# Recognition of a Terminase Nu1 Subunit by a Helical Minibinder

An arginine stands at one end of a long hydrophobic strip on the Nu1 subunit of terminase, a phage DNA packaging protein from Bradyrhizobium. That strip is the target of a 68-residue minibinder. Every structure and outcome described here is a computational prediction rather than a measurement.

Target: MAETVPIDRPPAAGATVSQPRSRKAATVSASALALHLDCSRTYIGKLEAEGVFQRQGDGFSLDGSRVAYLRYLRRKRQQSPRAAADAEHAVAKAALLRLRIEEKQRGLVRRADVDELIDQIAGVTLTALSSLPARCAPRGDLAIRRSIERVVFEVRTEIANVCQQMADKCSEPPLSEQD

Starting binder: RHFRFFGGDVVEEILEATLEMISRFARSFPPGQQEVLIRIAADHLEEIFGDFVDADDLVEDLRRRLRR

Predicted structure:
């Protein structure tokens, strides 16, 4: 029945599609199972040898074989090395895009804004240092106050030198600004 | 370094004032430029303060301030 189609078309009556006709275990040949699953008979034999399909008597259960085949396809898809490689490539690509965005953003900062930031850092730092002699030296102890003032002067000079050296390094325009 | 003369509490006070200024300065810029400016600032602070700071820690501190 399942291997050959009668010369008549399937009847309009629903008697041929009912599960009650499967009280004989609804087993089918390997050829019929291949037709049902849209694959070759040779492939049915291969999967049977691998233990995916199990015979019930001298045939295959249609419903049981369908479930087993769908489970096999899901397992094979989840274990695919291609799917794992695709995930790794997506992660690497996202990381590369983030790096490119960060590089581009660095090119968008104006030199004048960097110079102003450096100037403000120096200004706040030096202002805080200027208050230290009066805050740290006891009133009337000129030796301690002069010692603190000397150290503050040396630190202010070092900071000014560092800021000047960094400004000299930044004198070249960013590559995006060289046009 | 000359900052060793002043002790840790003084260095922290100077850093706090400086970090707050940097966050106010950077806040007026777009978020992408904020990230660039705070990295530059943190690197400069590491150059100035040496052993008292780590630039990566300062960047994270500045990120927290900008989120407020």
């Amino acid at each position: 029945m399942a291997e050959t189609v009668p010369i008549d078309r399937p009847p309009a009556a629903g008697a041929t599609v009912s599960q009650p006709r499967s009280r004989k275990a609804a087993t089918v040949s390997a050829s019929a199972l291949a037709l049902h699953l849209d694959c070759s008979r040779t492939y049915i034999g291969k999967l049977e040898a691998e233990g995916v399909f199990q015979r019930q008597g001298d045939g295959f259960s249609l419903d049981g074989s369908r479930v087993a085949y769908l489970r096999y396809l899901r397992r094979k898809r989840q274990q695919s090395p291609r799917a794992a490689a695709d995930a790794e490539h997506a992660v690497a690509k996202a990381a590369l895009l983030r790096l490119r965005i960060e590089e581009k953003q660095r090119g968008l900062v104006r030199r004048a804004d960097v110079d102003e930031l450096i100037d403000q850092i120096a200004g706040v730092t030096l202002t805080a240092l200027s208050s230290l002699p009066a805050r740290c030296a006891p009133r009337g102890d000129l030796a301690i106050r002069r010692s603190i003032e000397r150290v503050v002067f040396e630190v202010r000079t070092e900071i000014a030198n560092v800021c000047q050296q960094m400004a000299d390094k930044c004198s070249e325009p960013p590559l995006s600004e060289q046009d | 370094r000359h900052f060793r003369f002043f002790g840790g509490d003084v260095v922290e006070e100077i850093l706090e004032a400086t970090l707050e200024m940097i966050s106010r300065f950077a806040r007026s810029f777009p978020p992408g430029q904020q990230e660039v400016l705070i990295r530059i600032a943190a690197d400069h602070l590491e150059e100035i303060f040496g052993d008292f700071v780590d630039a990566d820690d300062l960047v994270e501190d500045l990120r927290r301030r900008l989120r407020r």

The binder's first helix pairs Glu13 with that arginine, Arg135, and runs along target Ala128, Val124, Ile121 and Leu117. Its second helix reaches from target Val109 to Ile159, while its N-terminal loop covers target Leu132, Val151 and Val155. Throughout, residues numbered up to 68 are the binder's and higher numbers are the target's. Each round edits the baseline, the best design so far.

## The N-terminal loop and the central strip

Round 1 changes phenylalanine 6 to glutamate, isoleucine 22 to leucine and isoleucine 40 to tryptophan. Phe6 touches Leu132, Val151 and Val152, Ile22 meets Leu117 and Ile121, and Ile40 meets Val114. Predicted binding is far weaker, and no reliable pose emerges. A charge on a hydrophobic patch or an oversized ring could be responsible.

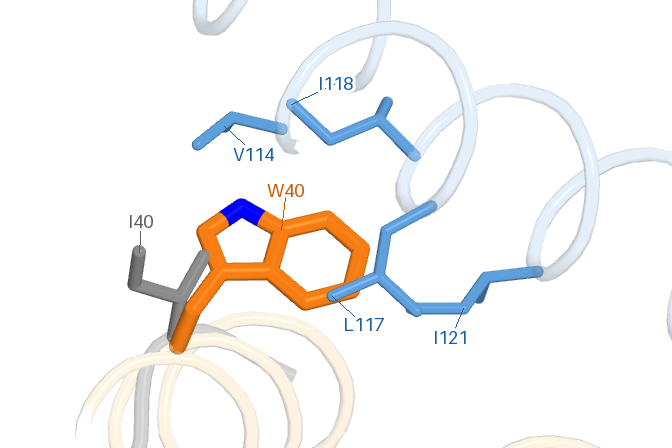
Isoleucine 40 (gray) to tryptophan (orange), overlaid on the earlier pose, with target Val114, Leu117, Ile118 and Ile121 in blue. Here and below, any dashes link polar atoms that lie close in one sampled model; only those that persist from model to model count as bonds in the text.

Round 2 changes valine 36 to isoleucine, beside Gln105 and Val109, and histidine 44 to glutamine, against Ile121 and Met166. The pair is predicted to impair binding greatly. The binder cannot be placed with confidence, leaving no contacts to explain why.

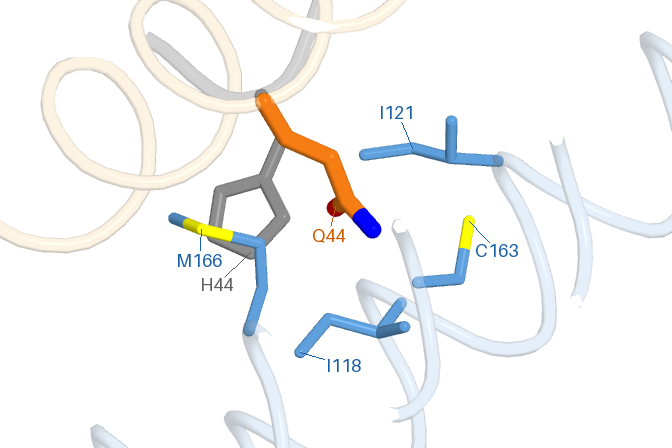
Histidine 44 to glutamine, with target Ile118, Ile121, Cys163 and Met166.

Round 3 changes histidine 2 to proline and threonine 18 to asparagine. His2 rests on Glu154 and Val155, and Thr18 on Ile121. Predicted binding is stronger, and both edits enter the baseline. Pro2 lies against Glu158 and Ile159, while Asn18 touches Val124 and hydrogen-bonds to Thr125. Proline may stiffen the loop, and the amide may satisfy a hydroxyl in otherwise nonpolar surroundings.

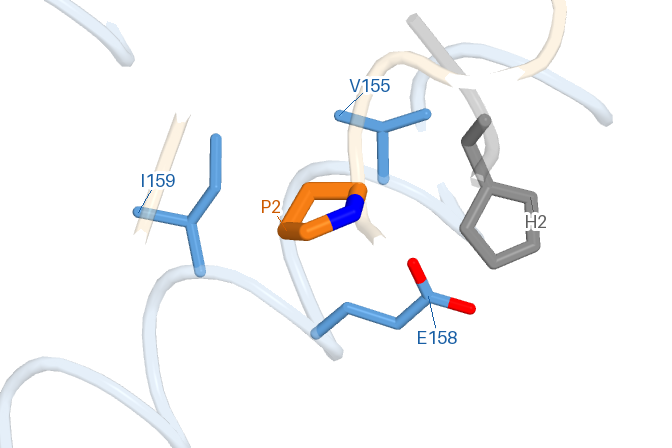
Histidine 2 to proline, the old binder overlaid on the new pose, with target Val155, Glu158 and Ile159.

## The surface around target Met166

Round 4 changes proline 2 to histidine, methionine 21 to arginine and histidine 44 to phenylalanine. Pro2 touches Glu158 and Ile159, Met21 spans Gln120, Ile121 and Val124, and His44 now sits among Ile118, Ile121, Val162, Cys163 and Met166. Predicted binding is about the same, so the baseline stands. His2 returns to Glu154 and Val155, Arg21 loses Ile121, and Phe44 keeps the histidine's neighbors. Gains and losses may cancel.

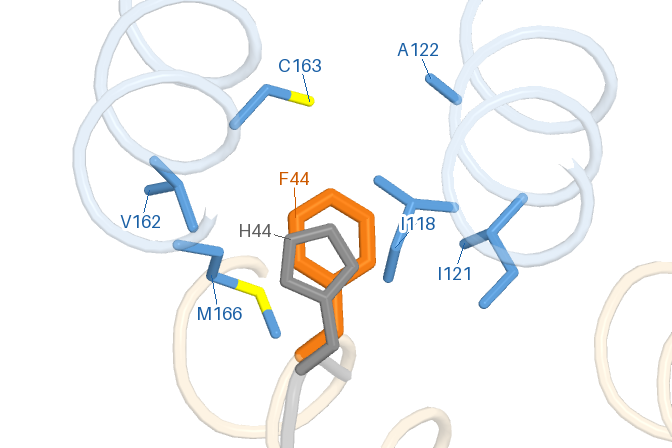
Histidine 44 to phenylalanine, with target Ile118, Ile121, Val162 and Met166.

Round 5 changes serine 28 to arginine and histidine 44 to alanine. Ser28 has no steady partner, whereas His44 covers the patch around Met166. The variant is level by the score and is set aside. Arg28 forms a salt bridge with Glu116, perhaps offsetting the reduced packing of Ala44, which reaches only Met166.

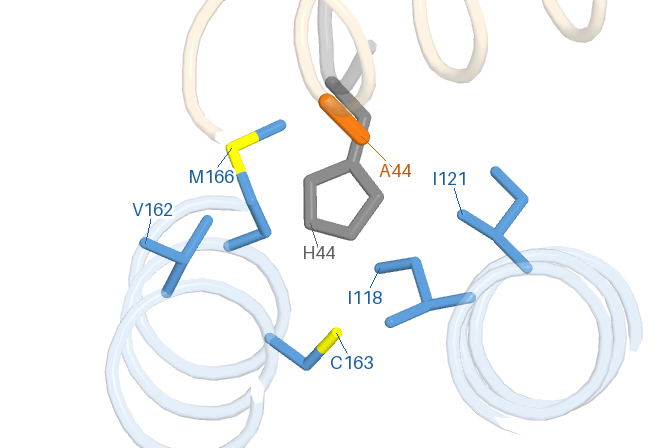
Histidine 44 to alanine, with target Ile118, Ile121, Val162 and Met166.

Round 6 repeats serine 28 to arginine and histidine 44 to alanine, and adds phenylalanine 3 to methionine. In the loop, Phe3 touches Thr125, Leu129 and Ile159. The combination is predicted to improve binding and becomes the baseline. Met3 rests on Leu129, while Phe5 gains Val155 and Phe6 gains Val152. Only Met3 distinguishes this design from round 5, so it earns the credit in this setting, possibly because a flexible side chain lets the loop settle.

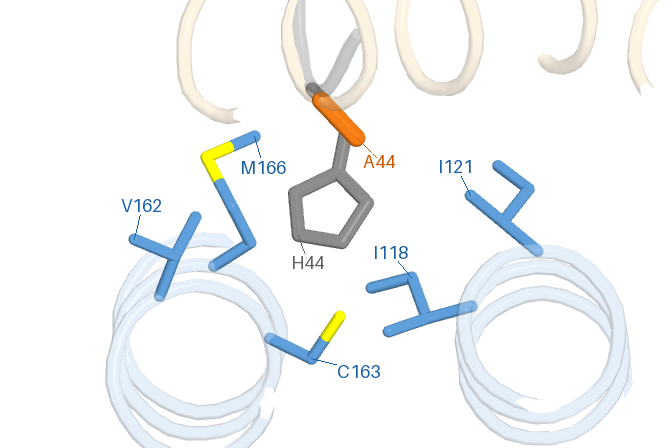
Histidine 44 to alanine, beside target Ile118, Ile121, Cys163 and Met166.

Round 7 changes glutamate 13 to arginine, phenylalanine 29 to valine and alanine 44 to valine. The old residues meet Arg135, Asp113 and Met166, respectively. The variant is inferior by the score. It adopts a different pose, with Arg13 unpartnered, Val29 grazing Val151 and Val44 on Thr125. Replacing the salt bridge to Arg135 with like charges plausibly contributes.

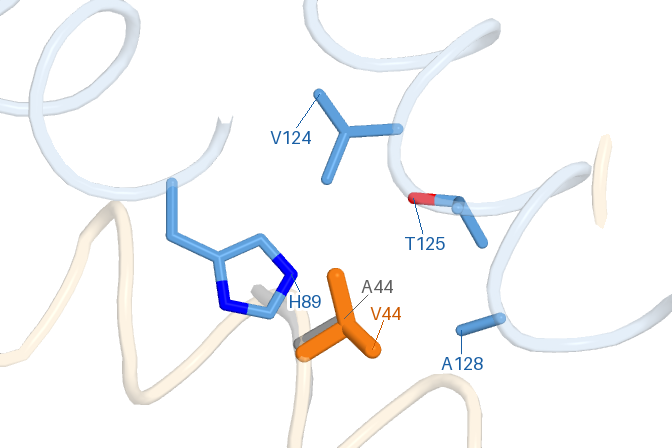
Alanine 44 to valine, the old binder overlaid on the new pose, with target His89, Val124, Thr125 and Ala128.

## The acidic edge and target Val114

Round 8 changes phenylalanine 25 to tyrosine, phenylalanine 29 to leucine and leucine 37 to glutamate. Phe25 covers Glu116, Leu117 and Gln120, Phe29 reaches Asp113 from between the helices, and Leu37 touches Val109 and Leu117. Predicted binding hardly changes, and the baseline stays. Tyr25 hydrogen-bonds to the Asp113 backbone, Leu29 has no lasting contact, and Glu37 keeps Leu117 but lies near Asp113. The new bond may balance the repulsion between these acids.

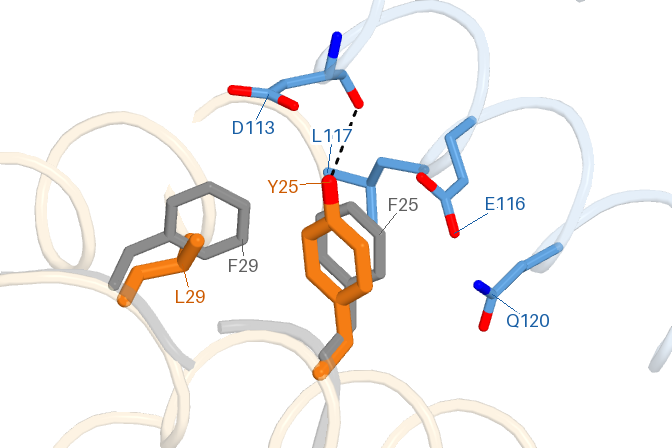
Phenylalanine 25 to tyrosine and phenylalanine 29 to leucine, with target Asp113, Glu116, Leu117 and Gln120.

Round 9 changes arginine 1 to serine, phenylalanine 5 to histidine and isoleucine 40 to arginine. Arg1 brushes Glu158, Phe5 covers Val151 and Val155, and Ile40 meets Val114 and Cys170. The variant is superior by the score, and all three edits carry forward. Ser1 still brushes Glu158, His5 keeps Val151, and Arg40 keeps Val114. Elsewhere, Met21 gains Leu117 and Leu37 gains Val114. Closer helix packing may explain the benefit, though no single edit can claim it.

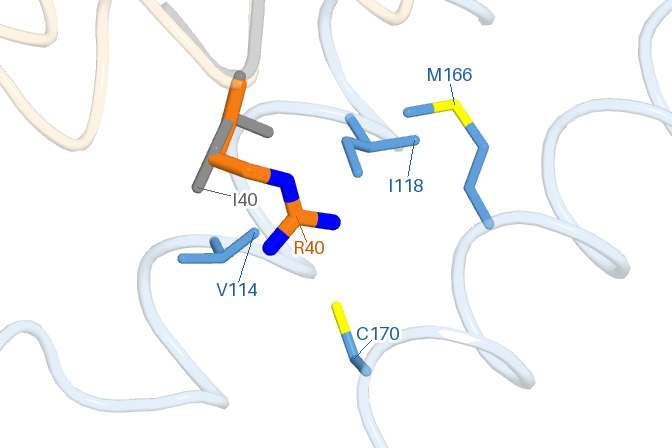
Isoleucine 40 to arginine, with target Val114, Ile118, Met166 and Cys170.

## The patch beneath the N-terminal loop

Round 10 changes phenylalanine 6 to tyrosine, isoleucine 14 to threonine and glutamate 47 to aspartate. Phe6 nestles among Leu129, Leu132, Val151 and Val155, Ile14 touches Thr125, Ala128 and Leu129, and Glu47 meets Val162. Predicted binding is much weaker. Tyr6 loses Val151 and Thr14 loses Leu129, while Asp47 retains Val162. The added hydroxyls may be costly to bury against hydrocarbon.

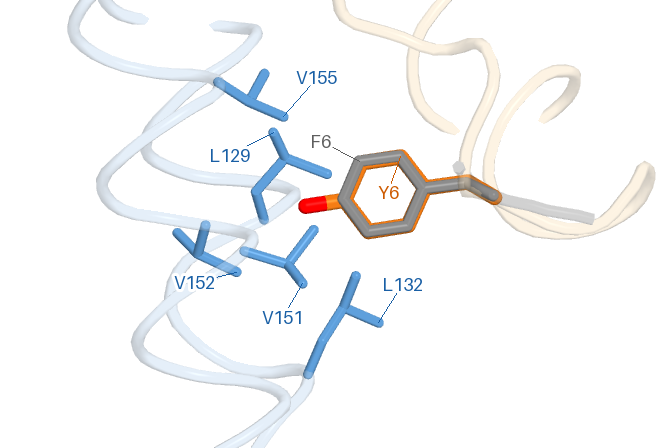
Phenylalanine 6 to tyrosine, with target Leu129, Leu132, Val151 and Val155.

Round 11 changes phenylalanine 6 to valine in that same patch, phenylalanine 29 to isoleucine beside Asp113, and leucine 37 to glutamate against Val109, Val114 and Leu117. The result is far inferior by the score and has no dependable pose. Since round 8 tolerates Glu37 and an aliphatic residue at position 29, suspicion falls on the loss of the Phe6 ring.

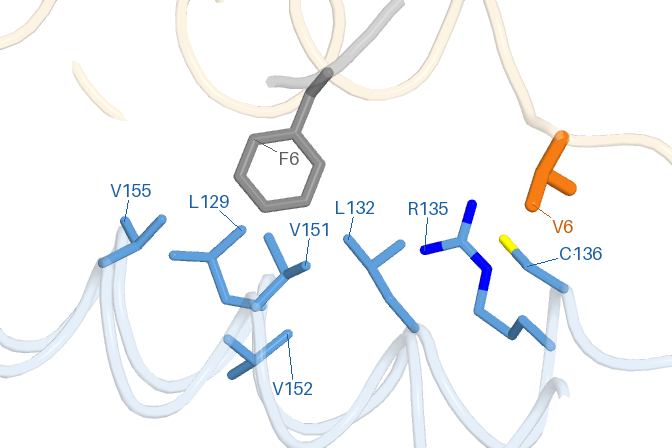
Phenylalanine 6 to valine, overlaid on the earlier pose, with target Leu129, Leu132, Val151 and Val155.

Round 12 changes proline 2 to glutamine, arginine 28 to asparagine and glutamate 47 to serine. Pro2 lies on Glu158 and Ile159, Arg28 now only skims Glu116, and Glu47 touches Val162. The edits are predicted to impair binding. Asn28 has no steady partner and Ser47 keeps Val162. Gln2 moves to Glu154 and Val155, with a backbone hydrogen bond to Glu158. Meanwhile Arg4 loses its salt bridge to Glu158 and Phe6 loses Val155, suggesting a less favorable loop position.

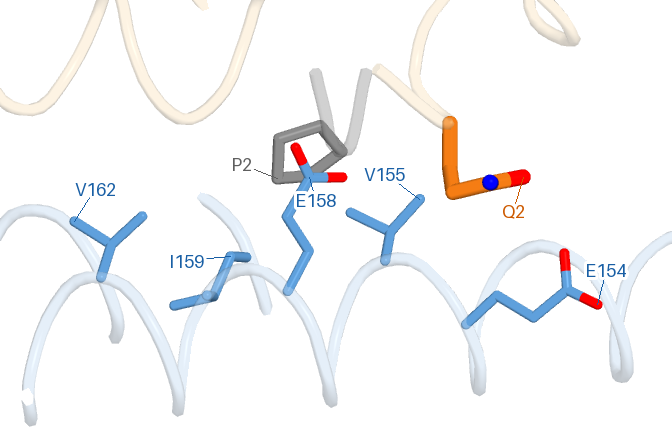
Proline 2 to glutamine, with target Glu154, Val155, Glu158 and Ile159.

## The helical faces and their flanks

Round 13 changes isoleucine 14 to alanine, over Thr125, Ala128 and Leu129, and phenylalanine 25 to arginine, over Glu116, Leu117 and Gln120. Predicted binding is essentially unchanged, and neither edit is kept. Ala14 only grazes Val124 and Ala128, while Arg25 retains Gln120 and forms a salt bridge with Glu116. That pairing, with new contacts from Met3 to Thr125 and Asn18 to Ile121, may compensate for the lost packing.

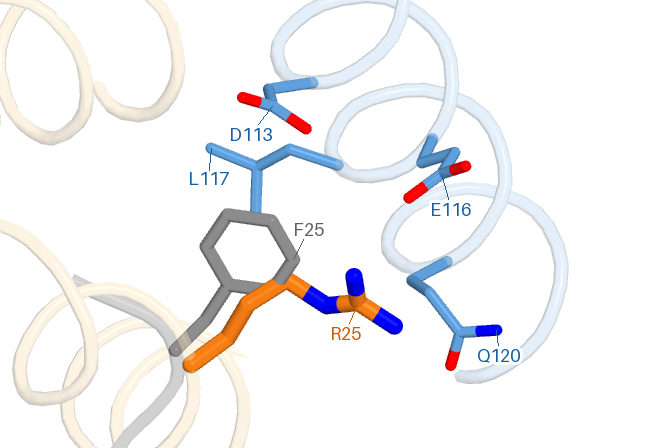
Phenylalanine 25 to arginine, with target Asp113, Glu116, Leu117 and Gln120.

Round 14 changes proline 2 to arginine, histidine 5 to phenylalanine and asparagine 18 to leucine. Pro2 meets Glu158 and Ile159, His5 meets Val151, and Asn18 bonds to Thr125. Predicted binding is weaker. Arg2 forms a salt bridge with Glu154, Phe5 keeps Val151, and Leu18 lies on Ile121 and Val124. As in round 12, Arg4 loses Glu158 and Phe6 loses Val155. That shift, or the missing bond to Thr125, may outweigh the gains.

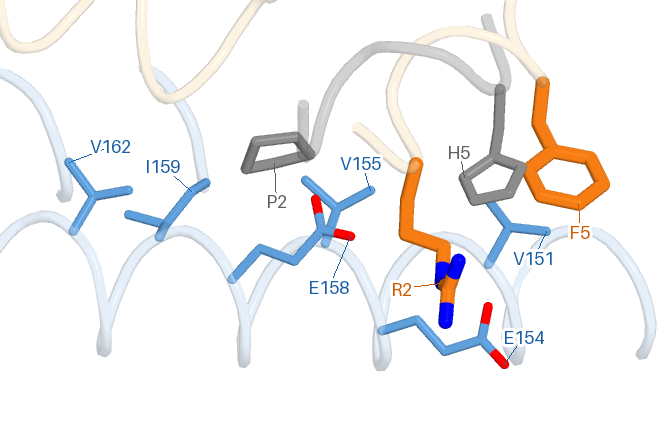
Proline 2 to arginine and histidine 5 to phenylalanine, with target Val151, Glu154, Val155 and Glu158.

Round 15 changes arginine 4 to threonine, glycine 32 to tyrosine and arginine 40 to leucine. Arg4 pairs with Glu158, Gly32 lightly contacts Arg106 and Gly107, and Arg40 rests on Val114. The design is inferior by the score. Thr4 finds no steady partner, Tyr32 brushes Leu108, and Leu40 keeps Val114. The lost salt bridge is a plausible cause, along with thinner packing by Met3, Met21 and Phe25.

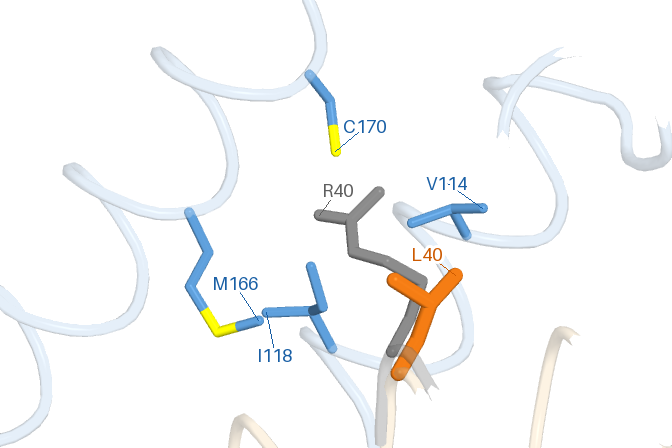
Arginine 40 to leucine, with target Val114, Ile118, Met166 and Cys170.

Round 16 changes serine 1 to lysine near Glu158, asparagine 18 to tryptophan against Val124 and Thr125, and valine 36 to arginine against Val109. Together they are predicted to impair binding severely, and the pose becomes uncertain. Tryptophan may crowd the central strip, or arginine may suit Val109 poorly.

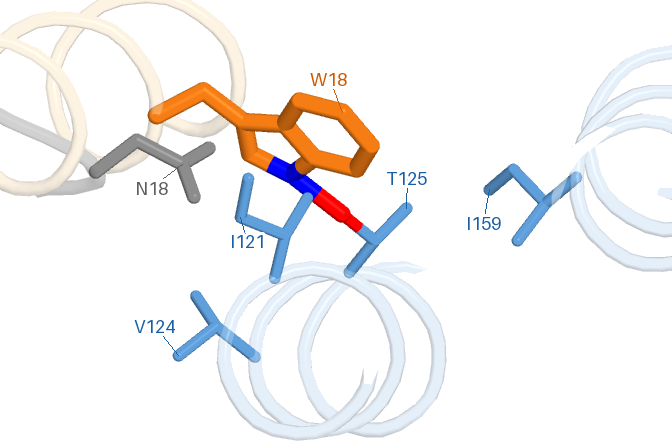
Asparagine 18 to tryptophan, with target Ile121, Val124, Thr125 and Ile159.

Round 17 changes phenylalanine 6 to tyrosine, arginine 28 to leucine and leucine 37 to lysine. Phe6 occupies the patch around Leu132, Arg28 skims Glu116, and Leu37 covers Val109, Val114 and Leu117. Predicted binding is far weaker, with no trustworthy placement. The echo of round 10 implicates the tyrosine hydroxyl, although Lys37 also brings charge to a nonpolar surface.

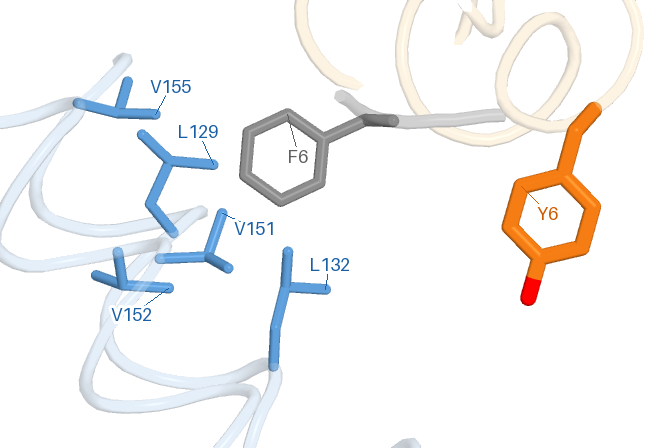
Phenylalanine 6 to tyrosine, overlaid on the earlier pose, with target Leu129, Leu132, Val151 and Val155.

## The interface as a whole

The best design comes from round 9, and its predicted binding is far stronger than that of the starting binder. It carries Ser1, Pro2, Met3, His5, Asn18, Arg28, Arg40 and Ala44, and its interface is modelled with confidence.

Final binder: SPMRHFGGDVVEEILEANLEMISRFARRFPPGQQEVLIRRAADALEEIFGDFVDADDLVEDLRRRLRR

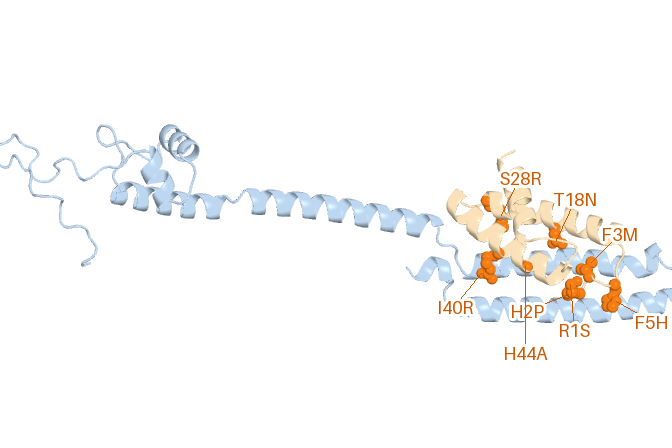
The final complex, with the target pale blue, the binder pale orange and side chains that differ from the start as orange spheres.

The predictions favor hydrophobic coverage along the strip, with polar partners where the target offers them. Because edits come in groups, most individual preferences remain inferences. In the loop, the favored arrangement places Phe6 among Leu129, Leu132, Val151 and Val155, supported by rigid Pro2 and flexible Met3. Along the helices, nonpolar Met21, Ile22, Val36 and Leu37 cover the stretch from Val124 to Val109. The small amide of Asn18 meets Thr125, while Glu13 and Arg4 complement Arg135 and Glu158.

Positions 14, 25 and 44 appear more permissive, each accepting a very different side chain in some combination. The predictions argue against reversing the charge opposite Arg135, giving up the salt bridge to Glu158, or putting a large hydrophobe at position 18. They most strongly favor keeping the compact Val36 and the unmodified ring of Phe6, since every variant that replaces either is predicted to bind far more weakly.